The site on this bacterial GNAT family N-acetyltransferase posed a problem of mixed chemistry. Aromatic and aliphatic side chains lay among carboxylates and basic groups, so a binder had to cover greasy patches without stranding the charges beside them. The 65-residue minibinder approached it with two long helices, a short third helix and an extended tail. All structures and outcomes here were computed from models of the interface, not measured.

Target sequence: MWSIKTFSELTTTELYAIYELRVKTFVVEQQRIYQEVDAIDLQAHHVFKIVDQQIVAYARIFKEADHVSFGRVVVAESQRGRHLGADLMRHILQVIEAHYGERPIQIEAQVPVQGFYQRFGFTTSGTPFLFNHTPHIKMIKPALAAEPQSKTTNQPSDQSAS

Starting binder: EDAARRQVLRRFEEVARELSPSGSEADKLRLLREVIRQHDALIDRFGGPDAEEQRRPRRGKNDQF

Introducing L9F gave a decline in predicted binding. In the binder's first helix, L9 lay against target E20, V23 and K24. Phenylalanine kept those neighbours and reached V28, but binder R5 lost its hydrogen bond to the target's R32 backbone, suggesting that the ring was accommodated at its neighbour's expense.

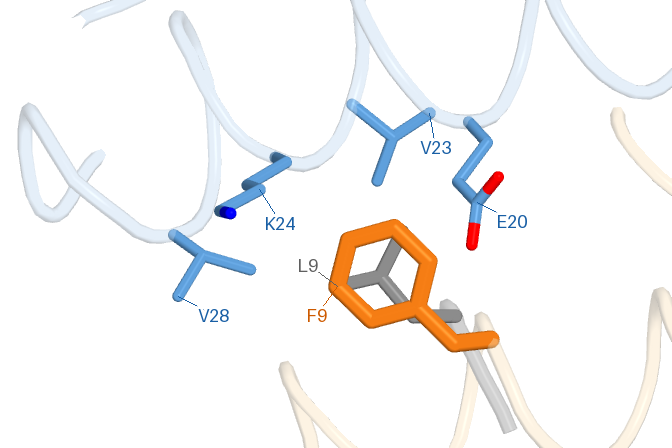
L9F beside target E20, V23, K24 and V28, with the old side chain gray, the new one orange and target residues blue. These views use one predicted model apiece and draw its polar contacts as dashes; a bond that most other predictions lack is treated as absent in the text.

Here is what L31V did to the binder: it sharply lowered predicted affinity. L31, in the second helix, had rested on target L15 and Y16, and the mutant could not be placed reliably. Valine is shorter and less comfortable in a helix, and either property may have mattered.

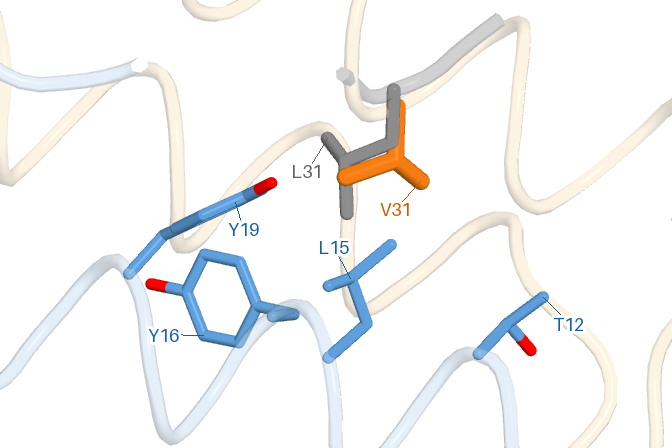
L31V with target T12, L15, Y16 and Y19.

In terms of modelled binding, F12L + Q64P was about level with the running best and was not kept. Leucine retained target Y16, Y19 and E20 but released V23, which binder V8 picked up. In the tail, proline gave up hydrogen bonds to target Q30, V73 and V75 and leaned on Y117. Gains and losses may have cancelled.

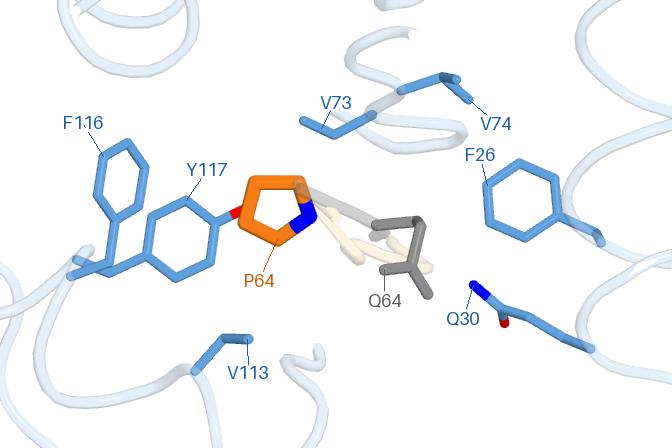
Q64P among target Q30, V73, V113 and Y117.

L9E seemed to diminish affinity in the model. Leucine's nonpolar contacts disappeared, and the new carboxylate sat near target E20, as did binder E13. Lost packing and crowded negative charge were the likely costs.

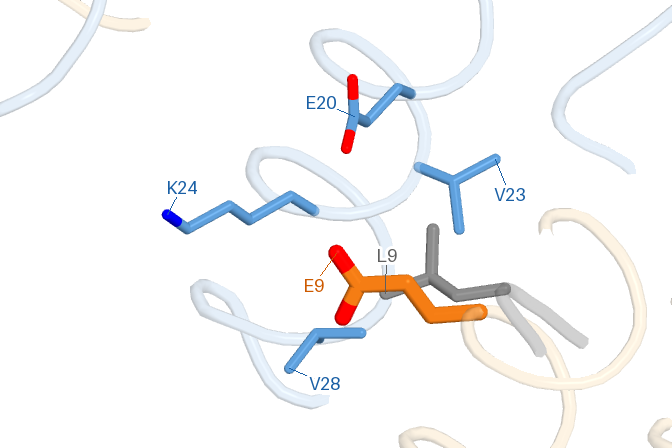
L9E with target E20, V23, K24 and V28.

With R58P in place, the binder was predicted to bind better, and this mutant became the running best. Arginine had touched target Y34 and F131, its backbone hydrogen bonding to R60 and R72. Proline lay against target E108, F129 and F131, while binder P57 gained Y34 and F131. Consecutive prolines plausibly stiffened the loop and offered their rings to this aromatic patch.

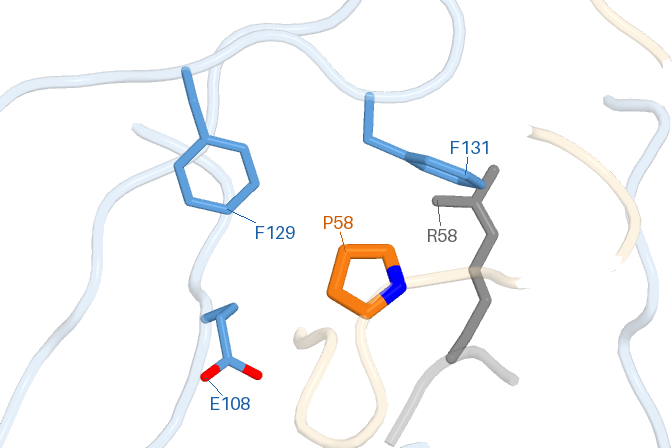
R58P near target E108, F129 and F131, with the old binder laid onto the new pose.

Introducing L9Y produced a large drop in computed binding. Tyrosine touched and hydrogen bonded to target E20 but abandoned V23, K24 and V28, which leucine covered in this background, and binder R5 also left V28. A polar bond was apparently poor payment for that packing.

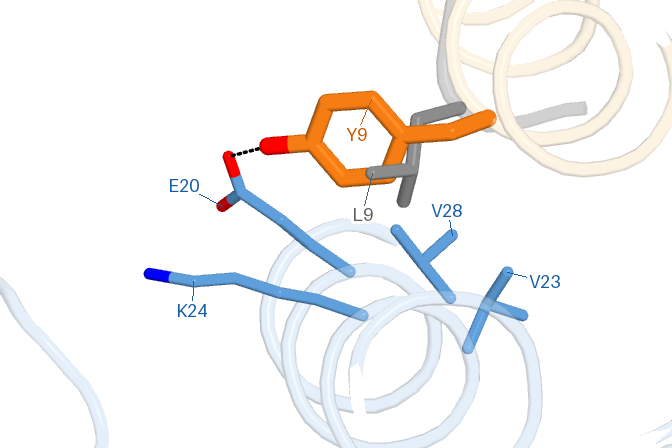
L9Y beside target E20, V23, K24 and V28.

What K61A + Q64F did was leave predicted affinity about unchanged, so neither was retained. Alanine removed a positive charge near target R32 and R72 and made a backbone hydrogen bond with R72, but lost lysine's contacts with Y34 and F131. Binder position 64 moved from target P112 and V113 toward T25 and R80, and binder N62 changed partners too. The tail seemed to have comparably good alternative arrangements.

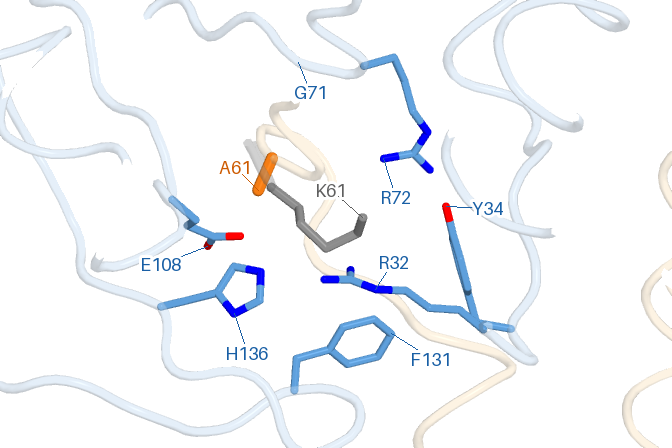
K61A among target R32, Y34, R72, E108 and F131.

For predicted binding, P21H + L29G was a long step backward. Binder P21 had only grazed target T11 to T13, and histidine found no lasting partner. Glycine lost leucine's contact with target F7, as did binder E25. Uncovering that ring and loosening the second helix could explain the result, though the replacements were not separated.

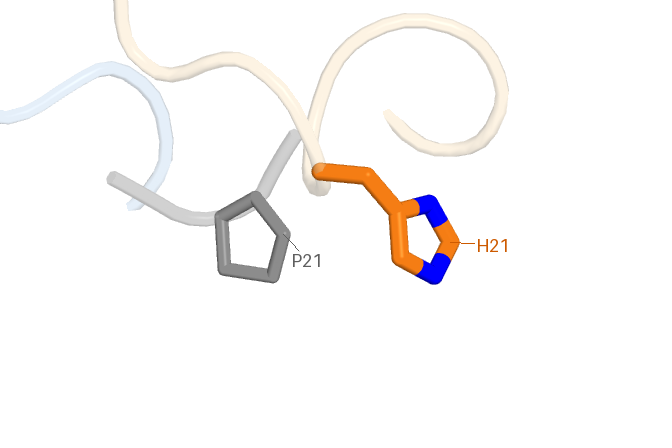
P21H, with the old binder laid onto the new pose and no target residue near enough to draw.

E13R appeared to weaken the modelled binding. Arginine kept the contact with target Y16 and added a salt bridge to E20, while distant binder K61 slipped off target Y34. The local contacts looked favorable and did not explain the decline.

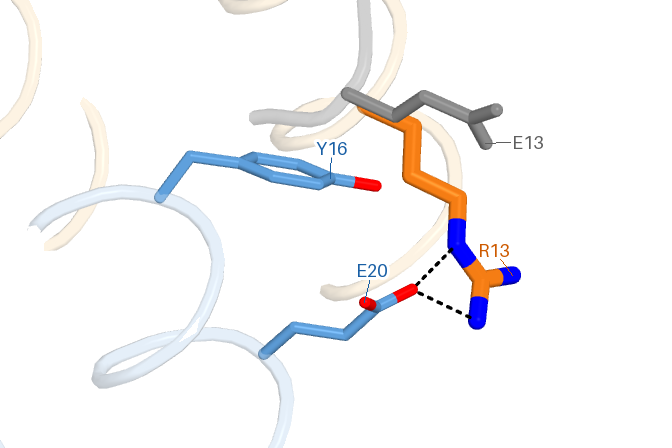
E13R with target Y16 and E20.

With L9I + Q54L in place, the binder was expected to bind better, and both were carried forward. Isoleucine held target V23 and K24 but no longer touched E20 or V28. In the third helix, leucine gave up glutamine's hydrogen bonds to target I33 and N132, yet nestled against I33, Y34 and N132 and preserved the backbone bond with Q35. Both sites plausibly suited aliphatic side chains, but neither replacement could be credited alone.

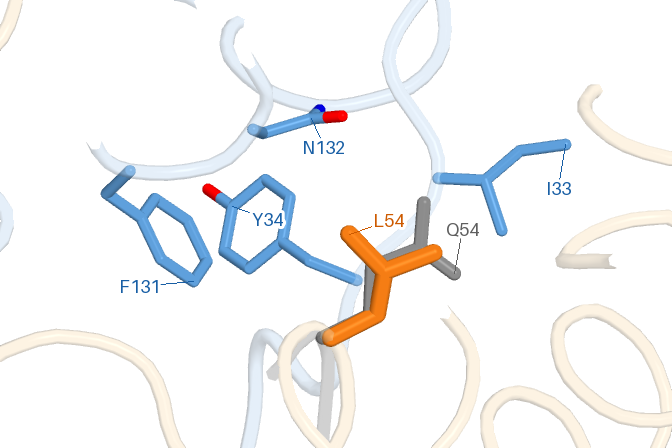
Q54L against target I33, Y34, F131 and N132.

Introducing D2L + E25I brought a steep decline in predicted binding. Binder position 2 remained peripheral, brushing target V28 instead of Q31, and position 25 still touched F7. Farther away, binder P58 lost target F129. These shifts hardly explained so large an effect, although removing acidic residues near helix starts, where they usually stabilize the fold, may have contributed.

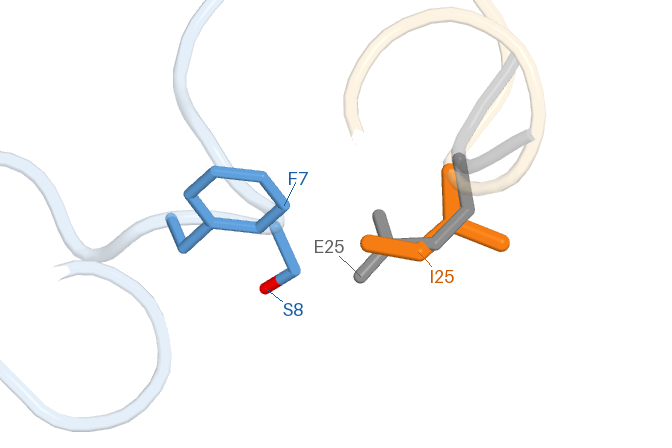
E25I beside target F7 and S8.

Here is what P21L did: it lowered computed affinity. Leucine, like proline, only skimmed target T12 and T13, but binder S20 lost its backbone hydrogen bond to T12. Proline probably served to shape the loop between the long helices, a role that histidine may also have failed to fill.

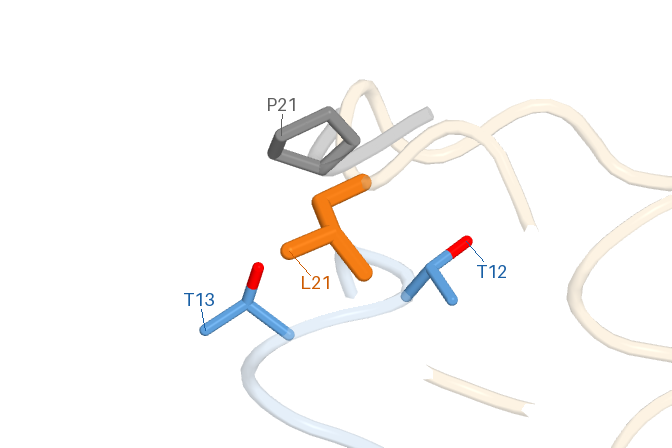
P21L near target T12 and T13.

In terms of predicted binding, L31F + L54F fell behind the running best. F31 added target Y19 to L15 and Y16, and F54 kept leucine's partners. Binder R5, however, traded its bonds to the target's Q31 and R32 backbone for bonding to V27. The extra bulk may have nudged the helices out of position.

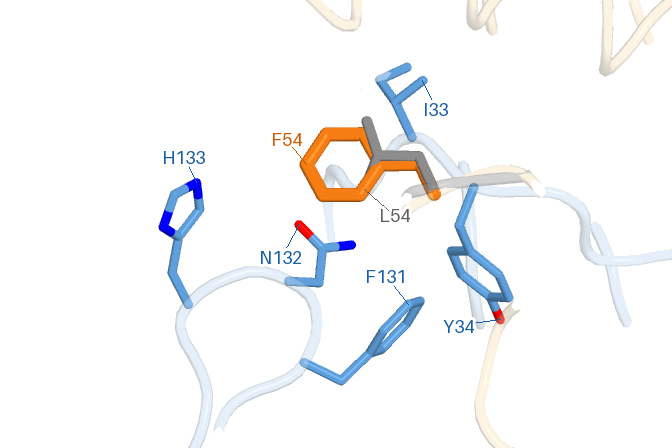
L54F among target I33, Y34, F131, N132 and H133.

R5D + L32M seemed to diminish modelled affinity greatly. Arginine had stretched across target V27, V28, Q31 and I33 while hydrogen bonding to the backbone; aspartate reached only V28. Methionine kept target F7 and L42 and added Y19, D38 and A39. I suspected the loss of arginine, since aspartate cannot donate those bonds, but the pair left that unproven.

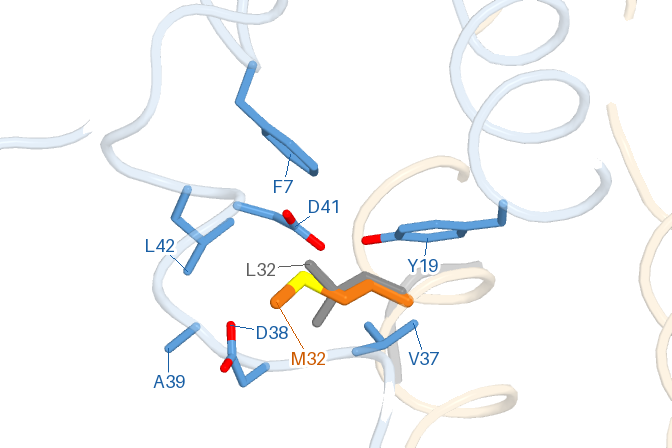
L32M with target F7, Y19, D38, A39 and L42.

With Q64F alone, the binder was predicted to bind about the same, and the running best stood. Glutamine was only loosely engaged in this background, whereas phenylalanine touched target V113 and its backbone bonded to Q30 and Q110. This part of the tail again seemed tolerant.

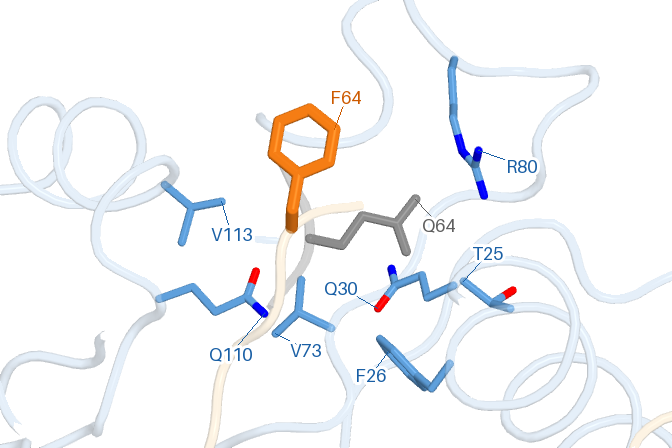
Q64F among target T25, Q30, Q110 and V113.

Introducing F12I + V35A gave an improvement in predicted binding, and both joined the running best. Isoleucine kept only Y16 from phenylalanine's spread over target Y16, Y19, E20 and V23, while alanine still met Y19 and V37. Binder V8 gained target V23, and binder R5 bonded to the target's V27 backbone. Smaller side chains perhaps let the helices seat better, though their separate shares were unknown.

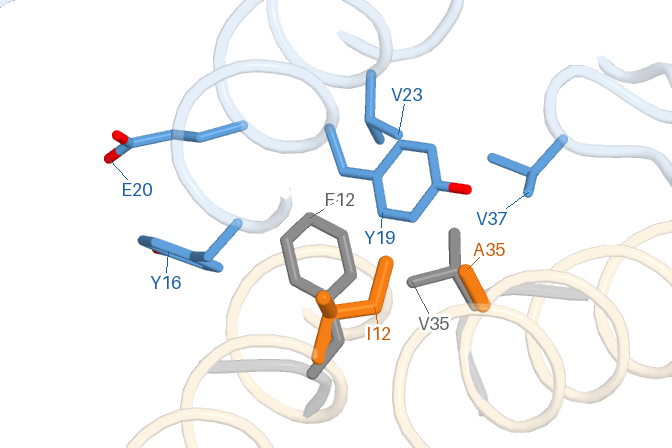
F12I + V35A with target Y16, Y19, E20, V23 and V37.

What I9F + R59I did was cut predicted affinity severely. F9 left target V23 and K24 for E20, and binder V8 lost V23 as well. I59 retained target I40 and F62 but forfeited the salt bridge to E64. Either could have hurt, and the ring at position 9 echoed the earlier aromatic mutants.

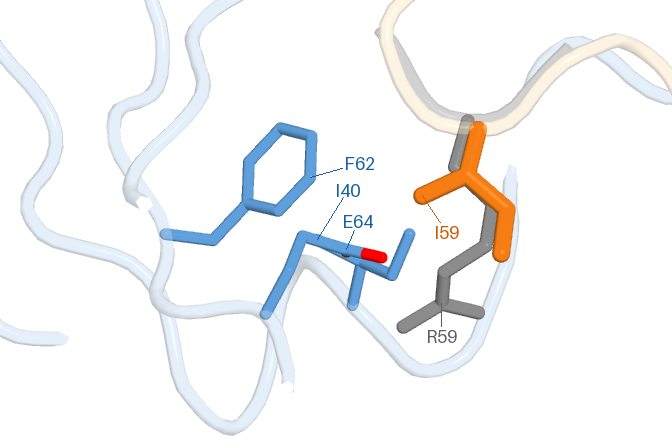
R59I beside target I40, F62 and E64.

For computed binding, L54I was a large step backward. Isoleucine kept target I33, Y34 and the Q35 backbone bond, but exchanged N132 for F131. Binder E53 lost its bond to target N132, and binder P58 came away from target E108 and F129. Branching close to the backbone may have distorted the short helix and the following loop.

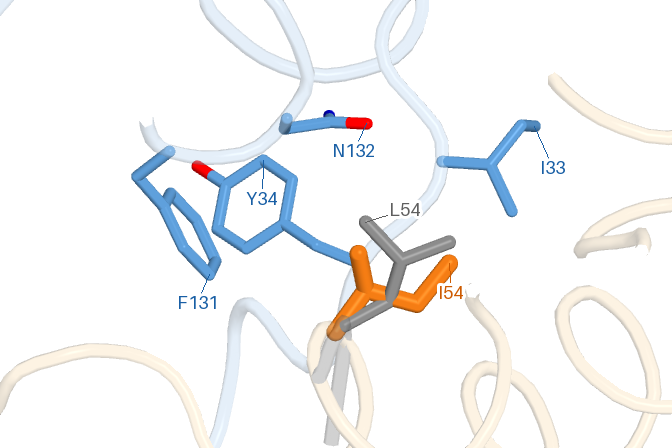
L54I against target I33, Y34, F131 and N132.

K28F + E53I appeared to reduce predicted affinity drastically, leaving no trustworthy binding arrangement. Lysine had hydrogen bonded to the backbone of target F7, S8 and L10, while glutamate had touched F131 and bonded to the N132 backbone. Neither nonpolar side chain could supply such bonds, a plausible cause, though the blame could not be divided.

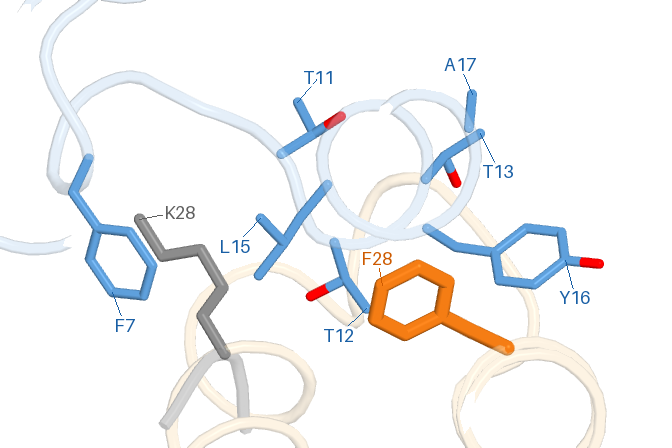
K28F near target F7, T12, L15 and Y16, with the mutant laid onto the earlier design's pose.

The best design overall carried L9I + F12I + V35A + Q54L + R58P. It ranked far above the start in predicted binding, with a confidently modelled interface.

Final binder: EDAARRQVIRRIEEVARELSPSGSEADKLRLLREAIRQHDALIDRFGGPDAEELRRPPRGKNDQF

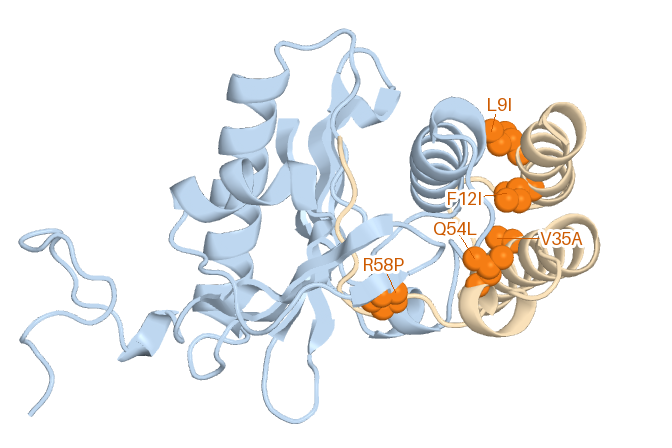
The whole final complex, with the target pale blue, the binder pale orange and side chains that differ from the start as orange spheres.

For this target, the predictions favored modest aliphatic side chains on the long helices: isoleucine or leucine at binder position 9 against target V23 and K24, leucine at 31 against L15 and Y16, and the I12 and A35 pair over Y16, Y19 and V37. Binder L29 and L32 covered target F7, while binder L42, I43 and F46, never varied, covered target I33. Beyond these helices, the models preferred leucine at 54 on target I33 and Y34, proline at 58 on F129 and F131, and proline in the connecting loop at 21. Binder R5 and K28, bonding to target backbone, and R59, paired with target E64, looked worth keeping, although each was replaced only alongside another residue. Binder position 64 was permissive.

The predictions argued against aromatic or acidic residues at binder position 9, arginine at 13, valine at 31, isoleucine at 54, and swapping the acids at 2 and 25 together for hydrophobes. Added bulk or a new salt bridge was no guarantee of better predicted binding; the target seemed to reward side chains sized to their place.